Client: Which surface of the target does this 92-residue minibinder cover? The target is a UPAR/Ly6 domain-containing protein from Henosepilachna vigintioctopunctata.

Target sequence: MDSLPRNEFINVYVRNLRECAEVCQKCTSSNSNSNCKYGGLYREEDCPNGKKTCYRMSYTLNGEKVYQRGCNNDNFCNSQRQRSDIQVLQCYQCTEYFCNTGTLI

Starting binder: NEEEENLTPEQQLNYYLVLIFAREILRFLKAVGASKEQLQEVKKIIKQFRKKYRGNATVSNLLDLIEEIADIFGSDKIKKELEEIMRKVFGL

In silico complex, binder last:
């Protein structure tokens, strides 16, 4: 007696949970010899609500190169490229657990 | 906040390798067809493990983690594969 009542209610509940990274490497540094540039030994954050992706980014601000990693939403890299105060050099996003450990330029 | 974690370099490496191990566990389990519900359960077990043994996970602790995860699947084959992943990640 169940299946026909209907898939509308069931489909709401059975919609697959979106893959969430849940844990990301976390850092910010302007030091080009830092673990933040190279995806160093440790540093992480548990992702807060609404921030389901990991990112890693390098950018310049007033001639200074900065490296940054963390949790954000899936529009983060696009939003950073729209900023007028920085020049994004690299920005990558991923949704796997602790996936943002790659090197930045 | 990085300063709140006050770990030695050896403890930092230990914790980093646990995070890498967790990533590889989840990749393996997804590849062998673990359901989303099973992966969520594994993630909870991993989260408890990370907090309990932050920077100080021993081989015995890692083997207990593997046993707990493998019990979700009831599979000695998965247990042995997770042990091999552990050996590769930690250089054992």
């Amino acid at each position: 007696m169940d299946s026909l009542p209907r898939n509308e209610f069931i489909n709401v509940y059975v919609r697959n949970l979106r893959e969430c990274a849940e844990v990301c490497q976390k850092c910010t540094s302007s030091n080009s010899n830092s673990n933040c540039k190279y995806g160093g030994l440790y540093r992480e954050e548990d992702c807060p609500n609404g921030k389901k992706t990991c990112y890693r980014m390098s950018y310049t601000l007033n001639g200074e190169k900065v490296y940054q990693r963390g949790c954000n939403n899936d529009n983060f890299c696009n939003s950073q490229r729209q900023r007028s105060d920085i020049q994004v050099l690299q920005c990558y996003q991923c949704t796997e657990y602790f996936c943002n450990t790659g090197t930045l330029i | 906040n990085e300063e709140e974690e006050n770990l030695t370099p050896e403890q930092q490496l230990n914790y980093y390798l646990v995070l890498i191990f967790a990533r590889e566990i989840l990749r393996f389990l997804k590849a062998v067809g673990a359901s989303k519900e099973q992966l969520q359960e594994v993630k909870k077990i991993i989260k408890q493990f990370r907090k309990k043994y932050r920077g100080n996970a021993t081989v015995s602790n890692l083997l207990d983690l593997i046993e707990e995860i493998a019990d979700i699947f009831g599979s000695d084959k998965i247990k042995k594969e997770l042990e091999e992943i552990m050996r590769k990640v930690f250089g054992l």

Consultant: It covers the target's loop aromatics Tyr42, Tyr97 and Phe98, along with acidic residues including Glu19, Glu22, Glu44, Asp46 and Glu96. The binder's first helix makes most of the contacts, with the second alongside. All structures and outcomes here are model predictions, untested by experiment.

Client: True or false: the binder mutation Y15H changes predicted binding very little.

Consultant: False; predicted binding improves, and this mutant becomes the running best. In the first helix, His15 lies against the target's Tyr42 and Glu44 and hydrogen-bonds to Glu44, just as tyrosine does. Binder Arg50 loses its hydrogen bond to target Tyr97. The smaller ring may suit this acidic spot, but the contacts don't explain the gain.

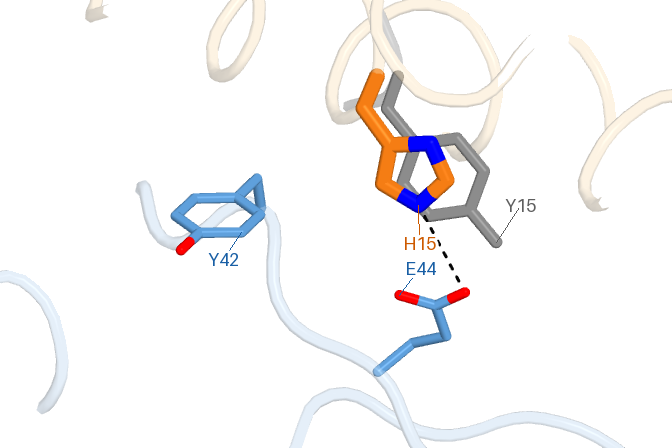
Y15H beside target Tyr42 and Glu44, with the old side chain gray, the new one orange and target residues blue. Here and below, any dashes link polar atoms that lie close in one sampled model; the text goes by what most predictions agree on, which may be fewer bonds.

Client: With L19Y/R54V, would the binder be expected to hold on more firmly?

Consultant: No, far less firmly, and no reliable bound structure emerges. In the running best, first-helix Leu19 nestles against the target's Glu44 and Phe98, while loop residue Arg54 forms a salt bridge with Glu44. Crowding by tyrosine or the lost charge could each be responsible.

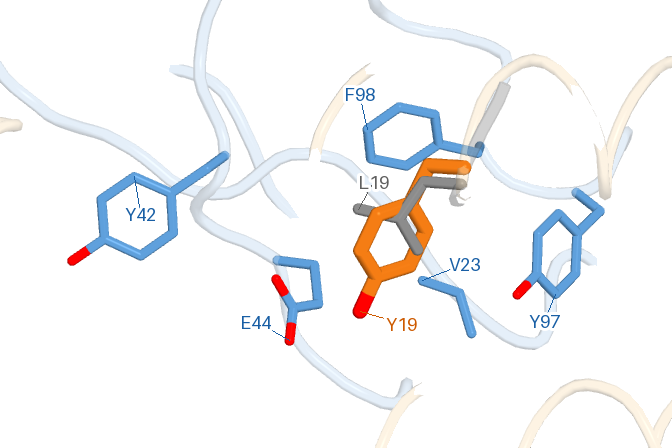
L19Y with target Val23, Tyr42, Glu44, Tyr97 and Phe98.

Client: Does L19M/L26P bring stronger predicted binding than the running best?

Consultant: No, predicted binding weakens sharply. Met19 keeps leucine's partners and also reaches the target's Tyr97, but Pro26 gives up Leu26's contact with that ring. A new salt bridge from binder Lys51 to target Asp46 doesn't compensate. Proline disrupts helical hydrogen bonding, making it the likelier culprit in the first helix, though the mutations aren't separated.

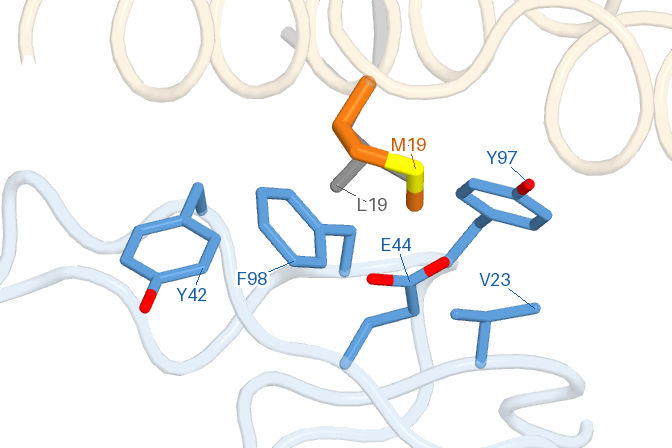
L19M with target Val23, Tyr42, Glu44, Tyr97 and Phe98.

Client: Is the Q12Y/A22I mutant predicted to strengthen or weaken binding?

Consultant: Predicted to weaken it. Both positions lie in the first helix. Gln12 rests on the target's Tyr42, whereas Tyr12 only grazes Leu41; Ile22 keeps alanine's contact with Tyr97. The binder shifts, losing its Lys30 salt bridge to target Glu19 and its Arg50 packing against Glu44. Extra bulk at either position may displace the helix.

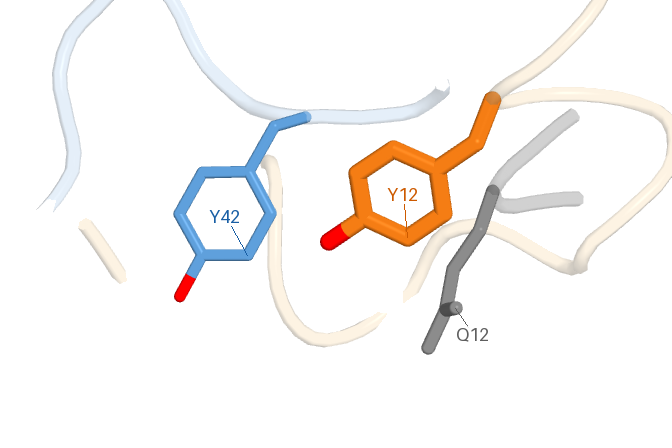
Q12Y beside target Tyr42.

Client: Is R23F/R54H tolerated without loss of predicted affinity?

Consultant: No, much of the predicted affinity is lost, and the binder has no dependable placement. First-helix Arg23 lies against the target's Tyr97 and hydrogen-bonds to Thr101 and the Phe98 backbone, which phenylalanine's side chain cannot do. Histidine, shorter and mostly uncharged, is also a poor substitute in Arg54's salt bridge. Either change could matter.

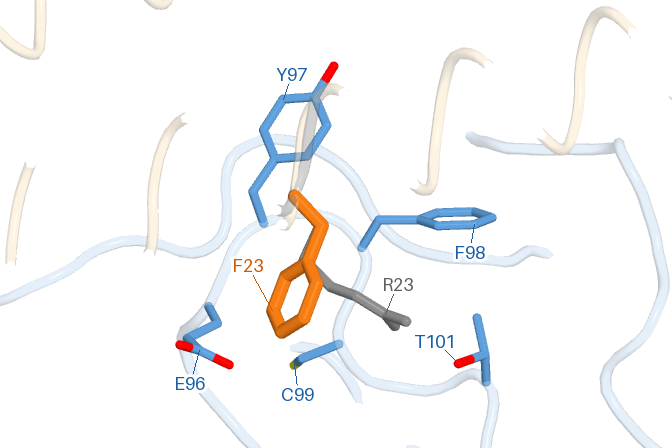
R23F laid onto the earlier design's pose, with target Glu96, Tyr97, Phe98, Cys99 and Thr101.

Client: Choose one label for the predicted effect of R23I: beneficial, detrimental or neutral.

Consultant: Detrimental, strongly so. Replacing binder Arg23 alone is enough to leave the bound arrangement uncertain. Isoleucine, like phenylalanine, offers a hydrophobic surface but no side-chain hydrogen bonds, suggesting that this target loop needs a long polar partner.

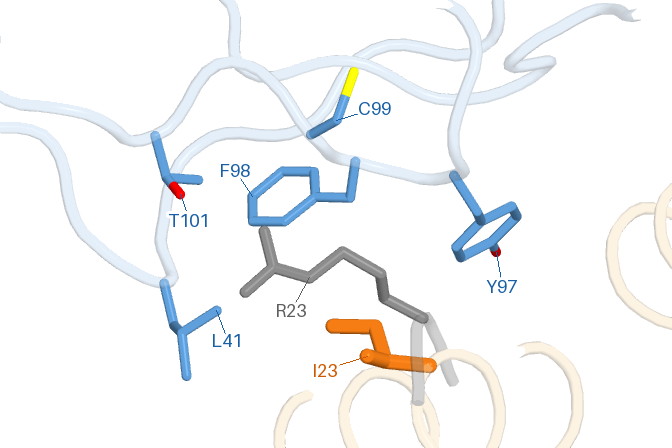
R23I with target Leu41, Tyr97, Phe98, Cys99 and Thr101.

Client: True or false: R50M leaves predicted binding close to that of the running best.

Consultant: True. Second-helix Arg50 packs against the target's Val23 and Glu44 and forms salt bridges with Glu44 and Asp46, while Met50 merely brushes Tyr97. Those bridges appear dispensable, perhaps because charges pairing near the surface gain little over being in water.

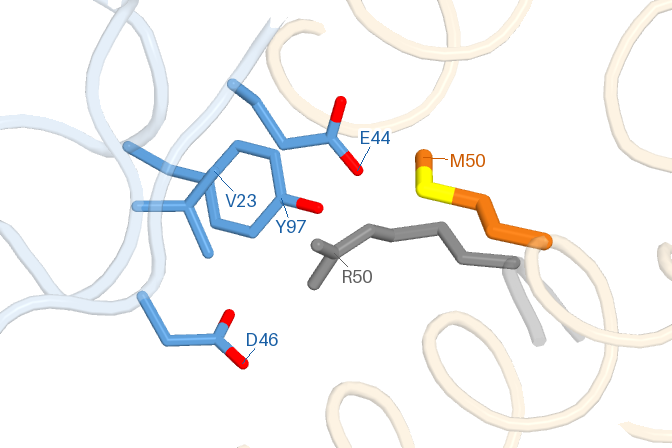
R50M with target Val23, Glu44, Asp46 and Tyr97.

Client: Would H15Y/R54W be expected to give a firmer hold?

Consultant: No, a much looser one. The restored Tyr15 hydrogen-bonds to the target's Glu44 but lacks histidine's contact with Tyr42, and Trp54 finds no lasting partner in place of arginine's salt bridge. Binder Lys30 also loses its bridge to Glu19, and Arg50 its packing on Glu44. Undoing Y15H probably costs something, so Trp54's share is unclear.

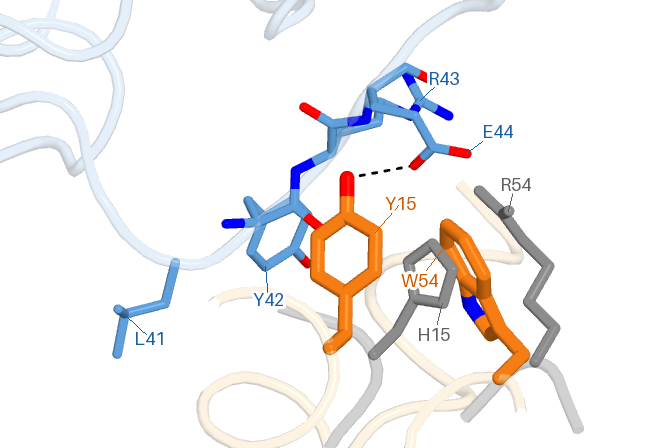
H15Y/R54W with target Leu41, Tyr42, Arg43 and Glu44.

Client: Does E5W produce stronger predicted binding?

Consultant: No; predicted binding matches the running best. In the binder's N-terminal loop, Glu5 hardly reaches the target's Tyr42, whereas Trp5 lies against Arg43. Binder Lys51 also gains a salt bridge to Asp46. Aromatic rings often pair well with arginine, but this peripheral contact may be too exposed to help.

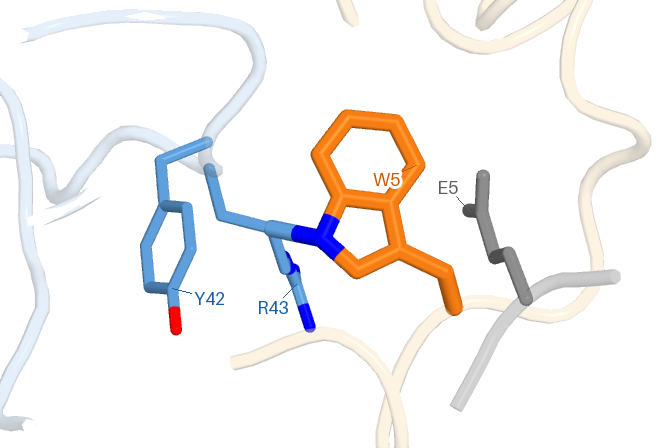
E5W with target Tyr42 and Arg43.

Client: Is Y16K predicted to strengthen or weaken binding?

Consultant: Predicted to weaken it. First-helix Tyr16 spreads across the target's Gly40, Leu41, Tyr42 and Phe98. Lys16 trades that for a hydrogen bond to the Gly39 backbone, and binder Ile20 loses touch with Phe98. A broad ring seems to cover this largely nonpolar patch better than a thin, charged chain.

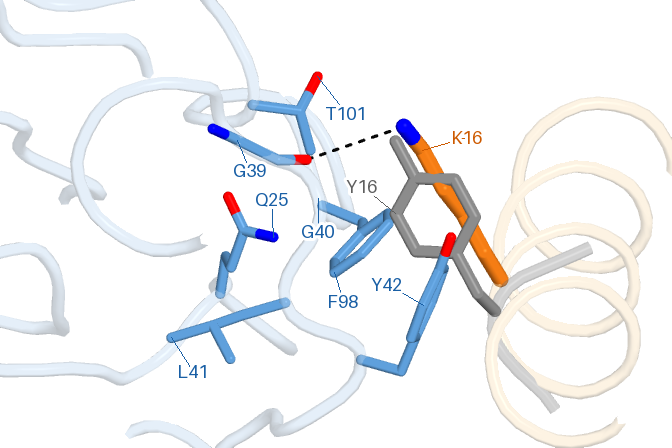
Y16K with target Gln25, Gly39, Gly40, Leu41, Tyr42, Phe98 and Thr101.

Client: Is L19Y by itself tolerated without loss of predicted affinity?

Consultant: No, predicted affinity falls steeply, and no trustworthy complex emerges. The space binder Leu19 fills beside the target's Glu44 and Phe98 probably cannot take a rigid ring, although flexible methionine makes contact there. This mutation could account for the L19Y/R54V result without any effect from Val54.

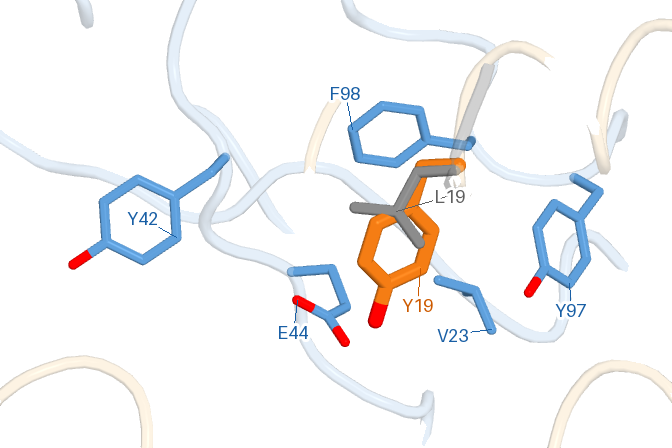
L19Y laid onto the earlier design's pose, with target Val23, Tyr42, Glu44, Tyr97 and Phe98.

Client: Which label fits the prediction for K30I: beneficial, detrimental or neutral?

Consultant: Detrimental, by a wide margin, with the binder's position left unresolved. Lys30, late in the first helix, packs against the target's Glu19 and forms a salt bridge with it. A branched hydrophobic residue may sit poorly at this polar edge, but the lost contact alone needn't explain so large a drop.

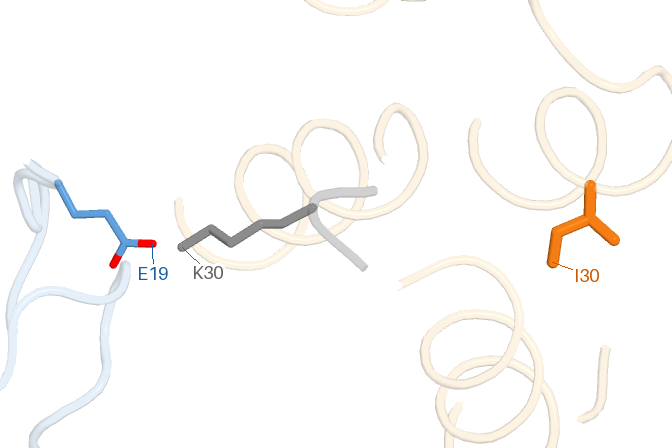
K30I laid onto the earlier design's pose, with target Glu19.

Client: True or false: E4D/K43L changes predicted binding very little.

Consultant: False; predicted binding improves greatly, and this mutant becomes the running best, retaining His15. In the N-terminal loop, Asp4 settles against the target's Tyr42, where Glu4 has no stable contact. Second-helix Leu43 keeps lysine's packing on target Glu22 and adds Tyr97. Leucine against an aromatic ring is a plausible gain, but neither mutation can take sole credit. Binder Lys30 loses its bridge to Glu19, so that pairing is apparently not essential.

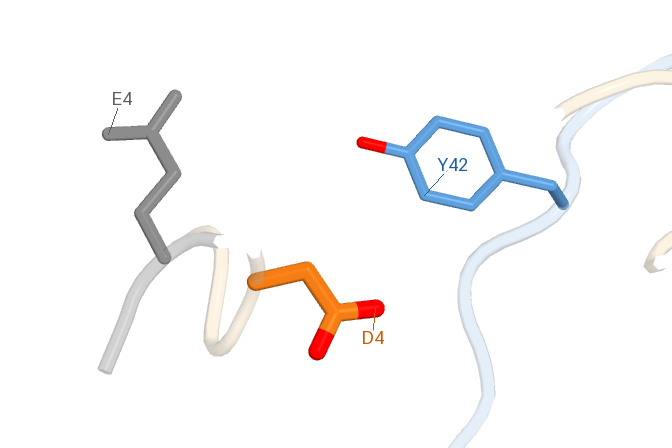
E4D beside target Tyr42.

Client: With A22N, would the binder be expected to grip more firmly?

Consultant: No, about as firmly as before. First-helix Asn22 contacts the target's Tyr97 as alanine does, and binder Ile46 now packs there too. There seems to be room for a modest polar side chain, but no reward for it.

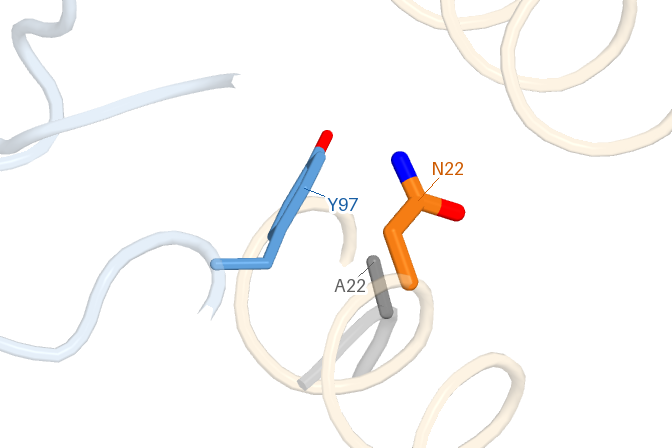
A22N beside target Tyr97.

Client: Does K36E/E67K lead to stronger predicted binding?

Consultant: No; predicted binding stays level. Early in the second helix, Glu36 keeps lysine's packing on the target's Leu17, adding a hydrogen bond to its backbone and a salt bridge to Arg18. Binder Lys30 gains a backbone hydrogen bond with Arg18, and Leu43 reaches Leu17. Third-helix position 67 stays out of contact. The added contacts yield no clear benefit.

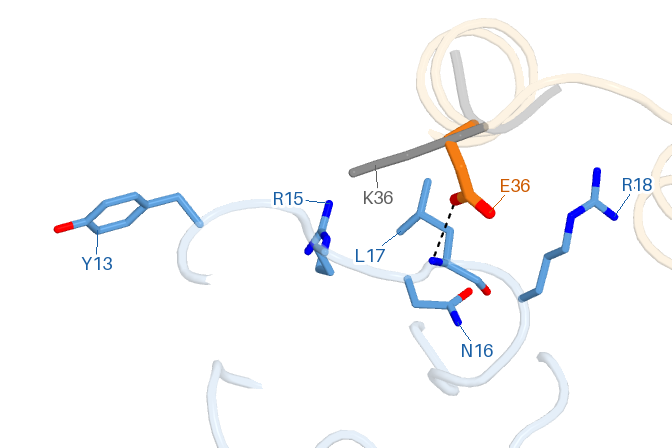
K36E with target Tyr13, Arg15, Asn16, Leu17 and Arg18.

Client: Is K36E/N61S predicted to strengthen or weaken binding?

Consultant: Neither; predicted binding stays about the same. Here Glu36 simply rests against the target's Leu17, as lysine does, so its polar contacts in the previous mutant look unreliable. Third-helix position 61 has no persistent target contact as asparagine or serine.

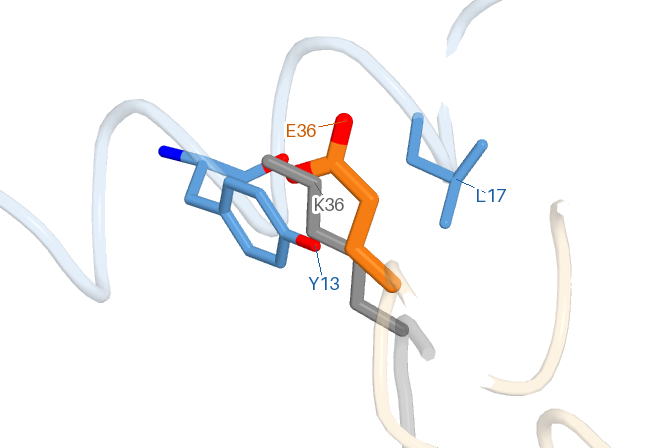
K36E with target Tyr13 and Leu17.

Client: Is I46M tolerated without loss of predicted affinity?

Consultant: Yes, with predicted affinity essentially unchanged. Both side chains only skim the target's Tyr97 from the second helix, while binder Arg50 exchanges packing on Glu44 for a hydrogen bond to Tyr97. Either hydrophobic residue seems adequate at this fringe.

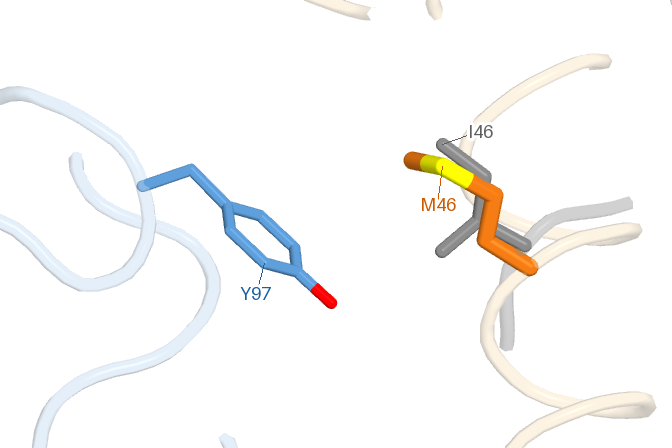
I46M beside target Tyr97.

Client: Is E3K predicted to be beneficial, detrimental or neutral?

Consultant: Neutral. Neither glutamate nor lysine at this spot in the N-terminal loop keeps contact with the target, which probably explains why reversing the charge matters so little.

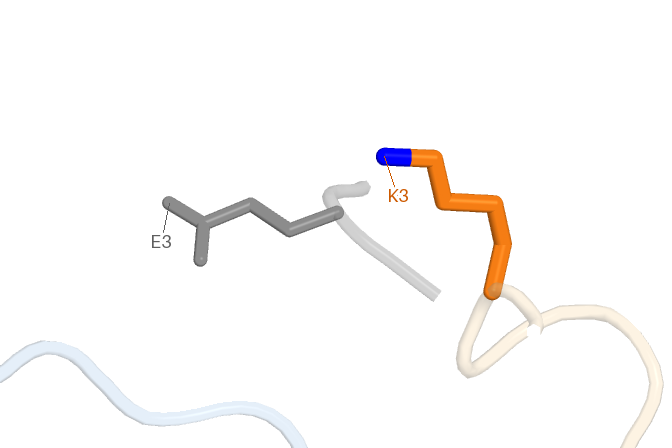
E3K with the old binder laid onto the new pose and no target residue near enough to draw.

Client: Which design comes out best overall?

Consultant: The E4D/Y15H/K43L mutant, predicted to bind far better than the start, with a confidently modelled interface.

Final binder: NEEDENLTPEQQLNHYLVLIFAREILRFLKAVGASKEQLQEVLKIIKQFRKKYRGNATVSNLLDLIEEIADIFGSDKIKKELEEIMRKVFGL

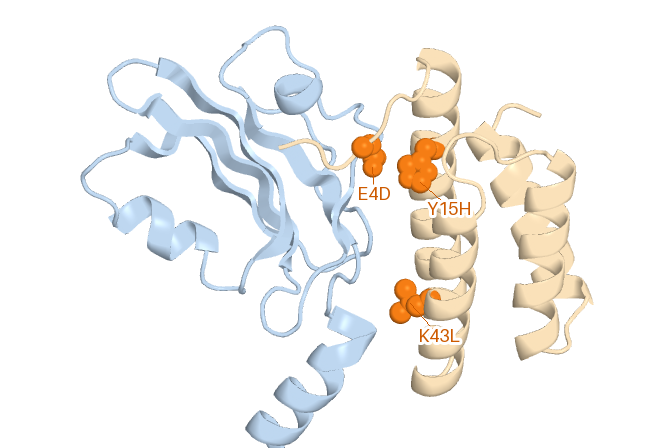
The final complex, with the target pale blue, the binder pale orange and side chains that differ from the start as orange spheres.

Client: What does this target want from a binder?

Consultant: The predictions favor an intact first helix laid across the target's Tyr42, Glu44, Tyr97 and Phe98. On the binder, that means histidine at 15 beside Glu44, an aromatic ring at 16, an aliphatic residue such as leucine at 19, and arginine at 23 to hydrogen-bond with the Phe98 backbone and Thr101. They also favor keeping Lys30 and adding Asp4 and Leu43 together, against Tyr42 and Tyr97 respectively. Gln12, Leu26 and Arg54 are prudent to keep, though none is changed alone.

They disfavor tyrosine at 19, lysine at 16, hydrophobic replacements at 23, isoleucine at 30 and, less certainly, proline within the first helix or added bulk at both 12 and 22. The substitutions at 3, 5, 36, 46, 50, 61 and 67 make little difference, and extra peripheral salt bridges bring no clear gain in predicted binding.